Editing a minibinder against a DUF4410 domain-containing protein

The target was a DUF4410 domain-containing protein from Pseudomonadota.

Target sequence: MMSSIRIALTLTSLLLLGGCTYHQIASPTTYEMVAIPGFSVGGSVSLINTRTSSEDALYLSSAGRKFYGNLTQWTDTAIAIARRELEKRHATIEPGATKSLGLAITSTRATEGFWGFSVFTTLKVKTGDGYTKAYTGEGSSPIATRAPDAAIMESVAAMFRDQKIVDYLTQ

Starting binder sequence: QYDEQDYREWKIVLAEKLYPLLEKGDYEMAKELIKYLLKWSAAYSKSLLEAIKKAVIDFIKENPEVVTDEMREFFLKEVEKAQ

Predicted starting complex, target first:
Amino acid sequence: MMSSIRIALTLTSLLLLGGCTYHQIASPTTYEMVAIPGFSVGGSVSLINTRTSSEDALYLSSAGRKFYGNLTQWTDTAIAIARRELEKRHATIEPGATKSLGLAITSTRATEGFWGFSVFTTLKVKTGDGYTKAYTGEGSSPIATRAPDAAIMESVAAMFRDQKIVDYLTQ
Amino acid sequence: QYDEQDYREWKIVLAEKLYPLLEKGDYEMAKELIKYLLKWSAAYSKSLLEAIKKAVIDFIKENPEVVTDEMREFFLKEVEKAQ
């Protein structure tokens, strides 16, 4: 009886805690991007999500939980951040504009420490004139659900720190 | 208002990080942790701040065995003043 009760309580606890799977929907950060150059965009720009897959990526396992992100959805979040920044810089965001940025988050991973989590996301960017580069952003958060948002923002910030991107946008 | 997933994640953070500090009597580190979490959350968003505030209040209620009167007073004061 005592062994059976302990086994039952242990199994119940494992069932309540174990096997938790989260599909994290990234959100655009609400605070301002820092350390990017001032520039003004001439005319219209199209922002294109170039992901072709809808598969989720595992980015963190912590405390019996597994966190996945849909990298196509996360790329839509990167586009929302980029749109916000370009509109501040006087761009009109318009599908089909000849000036374009194709964006795709290609990978994500995390590390965990005592004070929080670091997420690293890699954003591949292709300009309409054929320039291609990947940018890795690092976001840190004491809460697992918000580190991806920060990492996505930092990958977009890294794109805007590339003078070749800025030169293309300002043509 | 706050996102329920954020609240649940904060509960896990407090259980994994704050509880052991209080259990072993590391009150100075416990104070520093709470100040850090509240400051970080306030800088991130109002919604996230409300989530950690509720999680700290609930932690105090749920864990009387490790939360001294002094720690309760400190945590509630920090929660009240965080913006």

Every structure and every shift in binding described here came from prediction, not measurement.

1. The first candidate carried p.Glu9Gln/p.Leu33Phe. Binder Glu9, in helix 1, had formed a salt bridge with target Arg65 and touched Phe67, Ile143 and Thr145; binder Leu33, in helix 2, had rested on target Trp115. The model suggested that the pair left affinity higher than before, and it became the current lead. Phe33 reached both Phe114 and Trp115 of the target. Gln9 released target Arg65 and Phe67, binder Glu16 took over the salt bridge, and binder Lys17 gained hydrogen bonds to the target backbone at Gly113 and Phe114. Either the aromatic packing or the rearranged polar contacts could have helped.

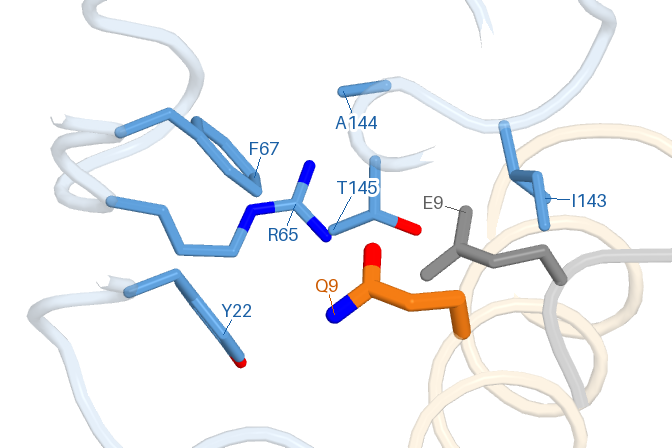
The p.Glu9Gln edit, with the old side chain in gray, the new in orange, and target residues including Arg65, Phe67, Ile143 and Thr145 in blue. Here and below, any dashes link polar atoms that lie close in one sampled model; the description keeps to bonds found in a majority of the models.

2. Next came p.Asp3Arg/p.Asp6Glu/p.Tyr44Phe. Binder Asp3 had grazed target Arg146 and binder Asp6 had paired with its charge, while Tyr44, in helix 2, had hydrogen-bonded to target Asp149 and the Thr30 backbone. The variant was predicted to lose a great deal of affinity. Arg3 put a positive charge beside target Arg146, Glu6 made no salt bridge, and Phe44, lacking a hydroxyl, lost the hydrogen bonds. Each was a plausible cost.

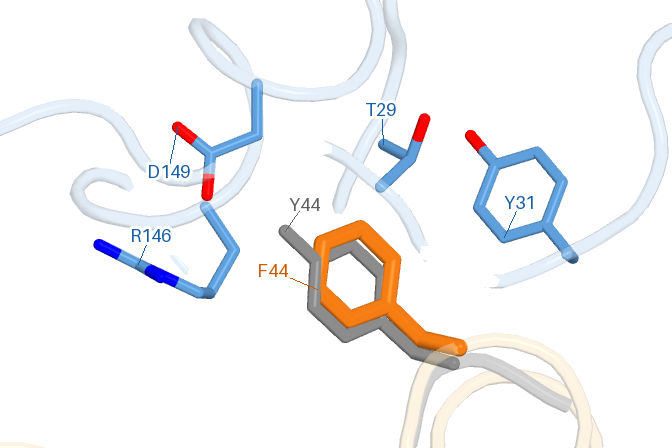
The p.Tyr44Phe edit with target Thr29, Tyr31, Arg146 and Asp149.

3. In p.Trp10Phe/p.Ser47Thr, the helix 1 tryptophan had lain against target Pro142 and Ile143, and the helix 3 serine had made no lasting contact. Predicted binding, given these edits, rose sharply, and both joined the current lead. Phe10 kept the same partners and Thr47 stayed free, while binder Asp6 and Trp40 gained packing against target Ile143 and Ser140, respectively. The smaller ring may have seated better against this loop, though the contacts hardly explained so large a gain.

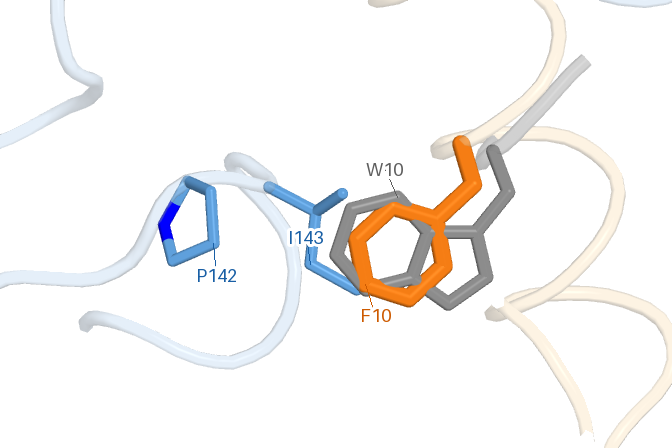
The p.Trp10Phe edit with target Pro142 and Ile143.

4. This candidate combined p.Val13Lys/p.Leu37Asn/p.Asn63Ser. Binder Val13 had brushed target Pro142 and Ile143, binder Leu37 had pressed on that proline, and Asn63, in a binder loop, had no steady partner. Affinity was estimated to be far lower than that of the current lead. No reliable bound arrangement emerged, so new contacts could not be read. Placing charged and polar groups against a nonpolar patch probably carried a cost, since such groups must shed water without finding partners.

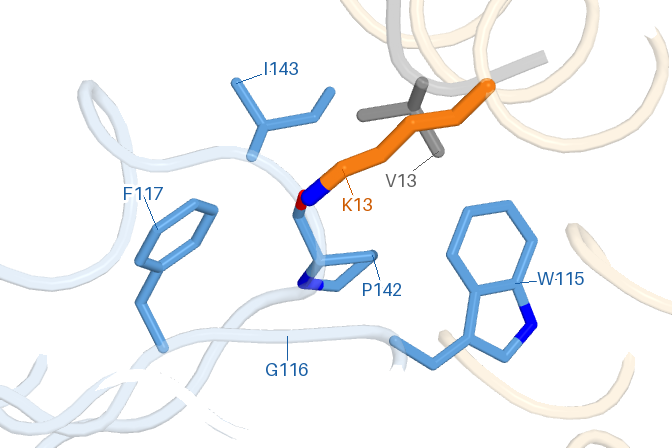
The p.Val13Lys edit with target Trp115, Phe117, Pro142 and Ile143.

5. Before p.Phe10Leu/p.Glu16Leu/p.Tyr44Leu, binder Phe10 had covered target Pro142 and Ile143, binder Glu16 had paired with target Arg65, and binder Tyr44 had met target Thr29, Tyr31, Arg146 and Asp149. Set against the current lead, the variant was a weaker binder in the model. Leu10 lost the proline, Leu16 lost the salt bridge, and Leu44 touched only target Tyr31 and Ser141. Leucine apparently could not supply the ring surface or polar group needed at one or more of these sites.

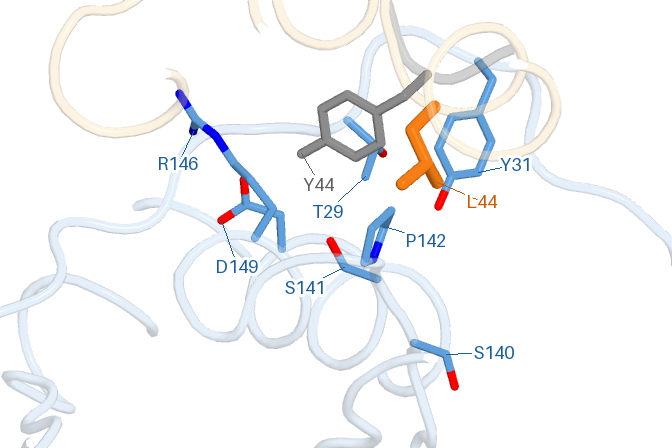
The p.Tyr44Leu edit with target Tyr31, Ser141, Arg146 and Asp149.

6. Both edits in p.Ile12Tyr/p.Lys17Ile fell in helix 1, where Ile12 had leaned on target Arg65 and Lys17 had bonded to the target backbone at Gly113 and Phe114. The model suggested that they left affinity much lower than before. The binder shifted on the target: Tyr12 still touched the arginine, but Ile17 held no contact and binder Glu16 lost its salt bridge. Removing a long polar side chain at 17, or adding bulk at 12, may have unseated the helix.

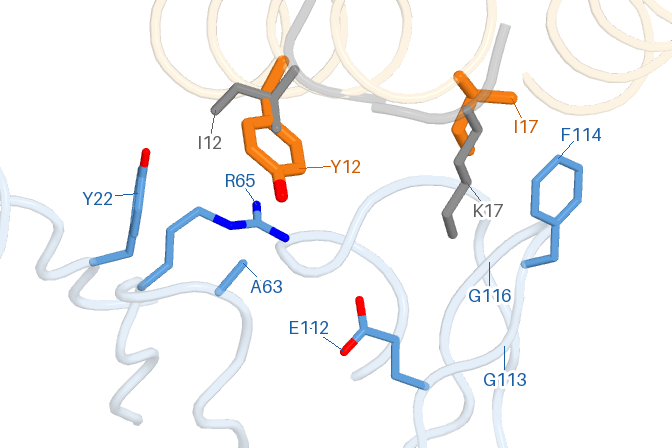
The p.Ile12Tyr/p.Lys17Ile edits with target Arg65, Glu112, Gly113 and Phe114.

7. The next candidate was p.Gln5Tyr/p.Ile12Leu/p.Glu62Trp. Binder Gln5 had hydrogen-bonded to target Gln24 and touched Thr145, binder Ile12 had met target Arg65, and Glu62, in helix 3, had no regular partner. The variant was expected to lose much of its affinity. The new side chains kept the old contacts, while binder Tyr19 and Glu65 parted from target Ile7 and Arg6, respectively. These peripheral changes did not clearly account for the drop.

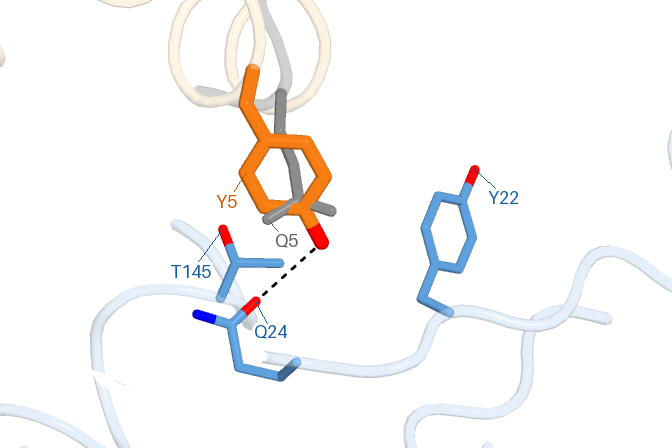
The p.Gln5Tyr edit with target Tyr22, Gln24 and Thr145.

8. Before p.Tyr19Met/p.Tyr36His/p.Leu48Phe, binder Tyr19 and Tyr36 had touched target Ile7 and Trp115, respectively, and Leu48, in helix 3, had skimmed target Ile143 and Arg146. Computed binding stayed about level, and the edits were not kept. Phe48 packed against target Pro142, Ile143 and Arg146, and His36 bonded to the target's Trp115 backbone. However, Met19 made no steady contact, and binder Tyr44 lost its packing with target Arg146. Gains and losses may have cancelled.

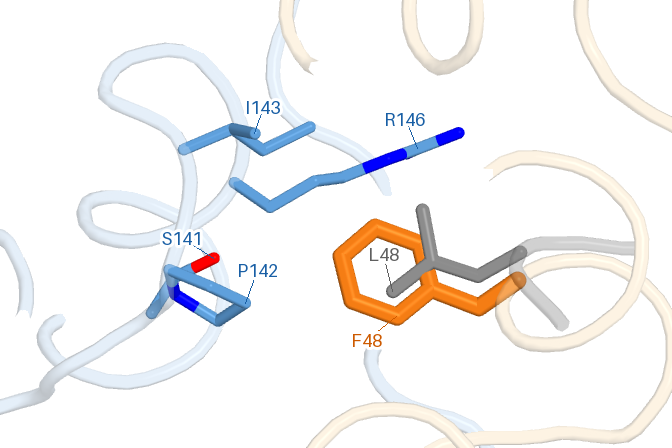
The p.Leu48Phe edit with target Ser141, Pro142, Ile143 and Arg146.

9. The pair p.Gln5Thr/p.Val13Phe replaced the glutamine bonded to target Gln24 and the valine lying lightly against target Pro142 and Ile143. Affinity was estimated to be far below that of the current lead. Thr5 lost the hydrogen bond. Phe13 reached target Trp115, Gly116, Phe117 and Pro142, but binder Lys17 lost its bonds to the target backbone. The ring may have crowded that loop; added contacts did not guarantee a better prediction.

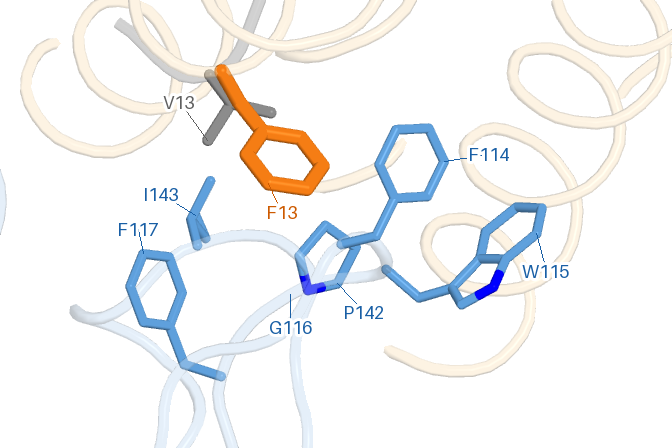
The p.Val13Phe edit with target Trp115, Gly116, Phe117 and Pro142.

10. In helix 2, p.Tyr36Trp/p.Trp40Asn changed a tyrosine resting on target Trp115 and a tryptophan spanning target Ser140, Ser141 and Pro142. Set against the current lead, the variant was modelled as a roughly equivalent binder and was not adopted. Trp36 extended to target Gly116 and Pro142, whereas Asn40 kept only the proline. Either one edit compensated for the other, or the large ring at 40 contributed little.

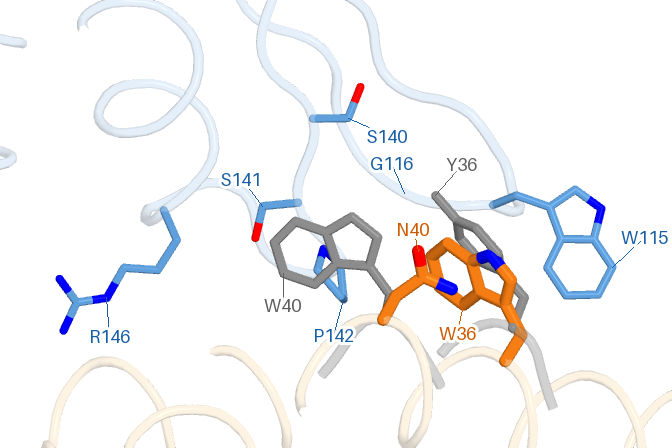
The p.Tyr36Trp/p.Trp40Asn edits with target Trp115, Gly116, Ser140, Ser141 and Pro142.

11. With p.Ile12Val/p.Lys17Met, the edits again fell on the isoleucine beside target Arg65 and the lysine bonded to target Gly113 and Phe114. The model suggested that affinity ended up far lower than before. Val12 scarcely reached the arginine, and Met17 lay on target Phe114 without hydrogen bonds. Methionine has much of lysine's length but no charge, so packing alone may have been insufficient, although the shorter side chain at 12 could also have mattered.

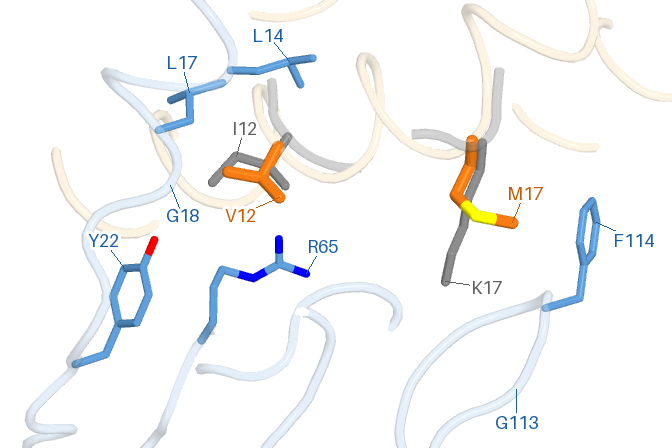
The p.Ile12Val/p.Lys17Met edits with target Arg65, Gly113 and Phe114.

12. Before p.Lys11Arg/p.Pro64Lys, binder Lys11 had touched target Leu14, and Pro64, in a binder loop, had just reached target Arg6. The variant was predicted to keep about the affinity of the current lead, which stayed in place. Arg11 retained the leucine contact and Lys64 found no steady partner, consistent with a conservative swap and the loss of a marginal contact.

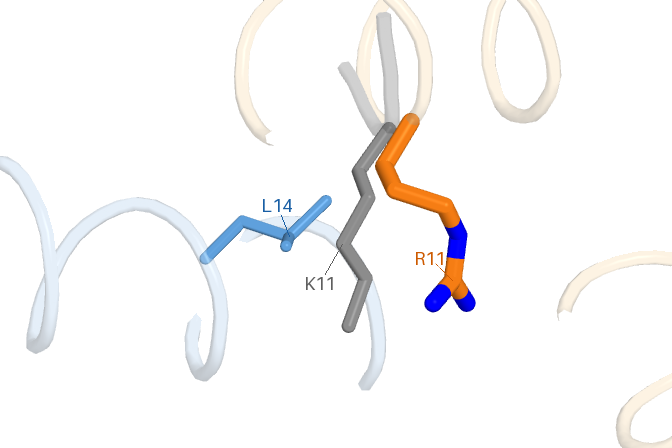
The p.Lys11Arg edit with target Leu14.

13. This candidate carried p.Asp6Gly/p.Phe33Leu/p.Glu62Lys. Binder Asp6 had paired with target Arg146 and touched Ile143, binder Phe33 had spanned target Phe114 and Trp115, and binder Glu62 had been free. Modelled binding, given these edits, dropped steeply. Gly6 could form no salt bridge, Leu33 kept only the tryptophan, and Lys62 remained free. The lost charge pair and reduced aromatic packing were both likely costs, and glycine may also have loosened helix 1.

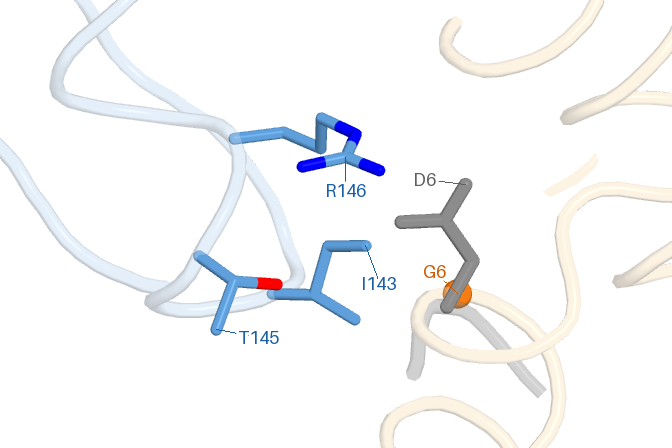
The p.Asp6Gly edit with target Ile143, Thr145 and Arg146.

14. In p.Leu21Ile/p.Ser45Glu/p.Glu65Gln, binder Leu21 had rested on target Phe114; in the binder's loops, Ser45 had grazed target Thr30 and Glu65 had paired with target Arg6. Affinity was estimated to be lower than that of the current lead. Ile21 kept its partner and Gln65 lost the salt bridge. Glu45 gained one with target Arg146, but binder Tyr44 lost its bond to target Asp149 and binder Leu37 left target Pro142. The new charge pair may have disturbed more useful contacts nearby.

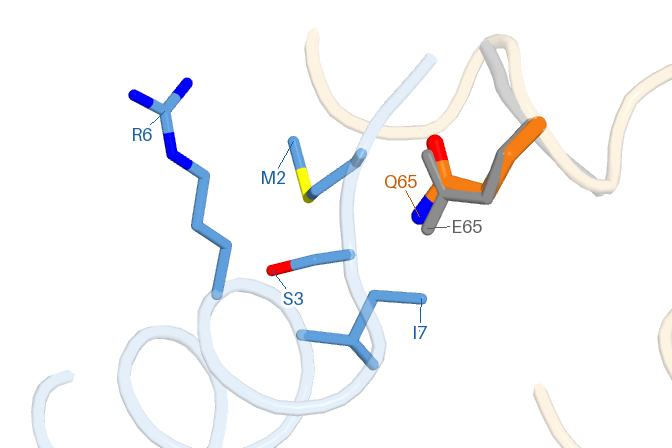
The p.Glu65Gln edit with target Met2, Ser3, Arg6 and Ile7.

15. The pair p.Asp6Glu/p.Tyr19Leu altered the aspartate bridged to target Arg146 and the tyrosine against target Ile7. Set against the current lead, the variant was predicted to be a much weaker binder. Glu6 kept the salt bridge this time, but binder Gln5 came off target Thr145, and Leu19 had no lasting contact. Since candidate 8 had tolerated losing the contact at 19, suspicion fell on glutamate's extra length, though neither edit was tested alone.

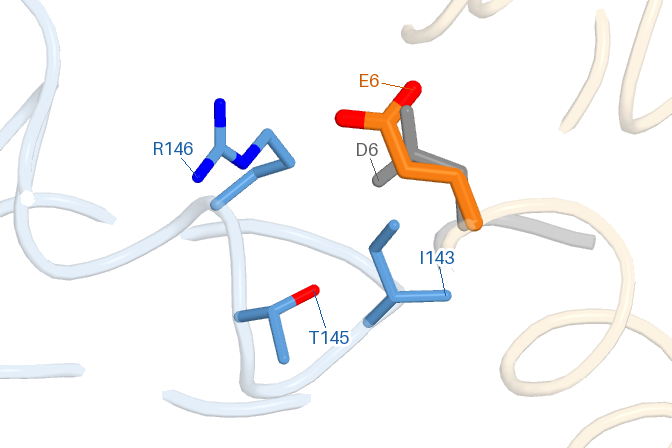
The p.Asp6Glu edit with target Ile143, Thr145 and Arg146.

16. Before p.Ala15Asn/p.Lys17Asn/p.Trp40Leu, binder Ala15 had brushed target Leu14, binder Lys17 had bonded to target Gly113 and Phe114, and binder Trp40 had covered target Ser140 through Pro142. The model suggested that these edits left affinity greatly reduced. Asn15 had no steady partner, Asn17 touched the phenylalanine without hydrogen bonds, and Leu40 kept only the proline. Similar trimming at 40 had been tolerated in candidate 10, which pointed toward the loss of reach and charge at 17.

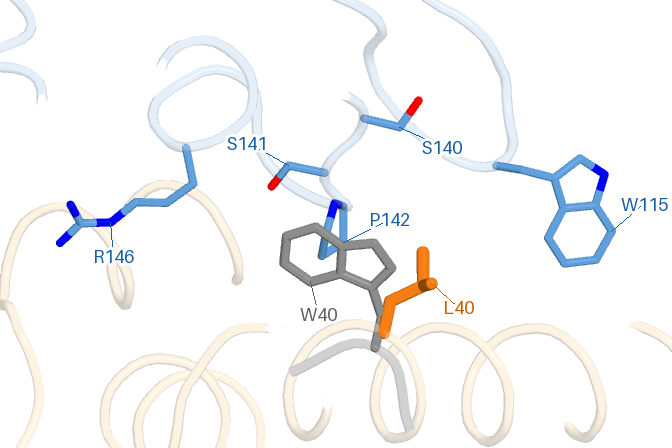
The p.Trp40Leu edit with target Ser140, Ser141 and Pro142.

17. In p.Lys17Arg/p.Glu32Lys/p.Trp40Glu, the lysine had bonded to the target backbone at Gly113 and Phe114, the helix 2 glutamate had skimmed target Trp115, and the tryptophan had lain along target Ser140 through Pro142. The variant was predicted to gain affinity and became the current lead. Arg17 stayed on target Phe114 and exchanged the backbone bonds for a salt bridge with target Glu112. Lys32 remained marginal, and Glu40 touched only the proline. The new charge pair was the likeliest contributor, although it was not isolated.

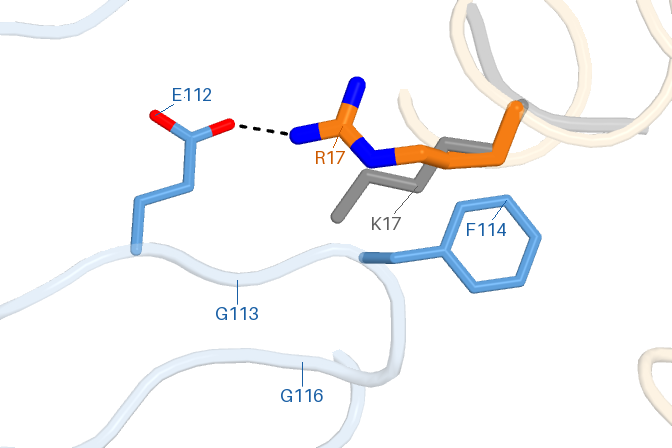
The p.Lys17Arg edit with target Glu112, Gly113, Phe114 and Gly116.

The best design overall was candidate 17, which had accumulated p.Glu9Gln/p.Trp10Phe/p.Lys17Arg/p.Glu32Lys/p.Leu33Phe/p.Trp40Glu/p.Ser47Thr. It was predicted to bind far better than the starting design, and its interface was modelled with confidence.

Final binder sequence: QYDEQDYRQFKIVLAERLYPLLEKGDYEMAKKFIKYLLKESAAYSKTLLEAIKKAVIDFIKENPEVVTDEMREFFLKEVEKAQ

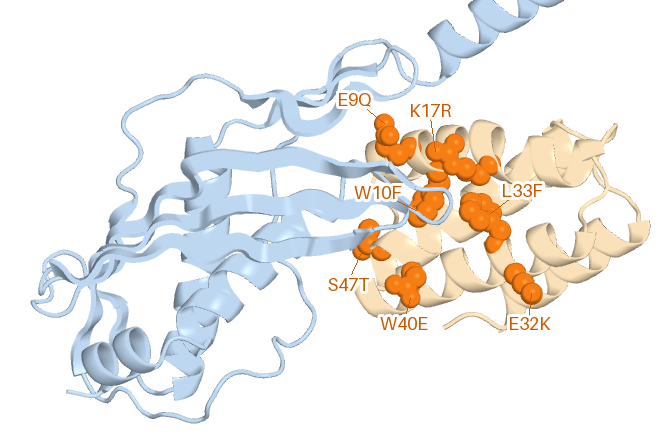
The whole final complex, with the target in pale blue, the binder in pale orange and side chains that differ from the start as orange spheres.

Because edits always came in groups, the preferences at single positions remained inferences. The predictions favored a nonpolar centre on binder helices 1 and 2. Binder Phe10 and Leu37, helped by Leu48 from helix 3, covered the target's Pro142 and Ile143 patch, while binder Leu21, Met29, Phe33 and Tyr36 gathered around target Phe114 and Trp115. Binder position 40 did not need a large ring.

Around that centre, the predictions favored polar side chains of suitable charge and length: aspartate at binder position 6 for target Arg146, glutamate at 16 for target Arg65, and a long, positive residue at 17, where arginine reached target Glu112. They also favored tyrosine at binder position 44, bonded to target Asp149, along with glutamine at 5 and 9, isoleucine at 12 and a small nonpolar residue at 13. The changes to avoid, judging by the candidates predicted to bind worse, were neutral residues at 17, glycine or glutamate at 6, loss of the hydroxyl at 44, lysine or a bulky ring at 13, a polar residue at 37, and positive charge beside target Arg146.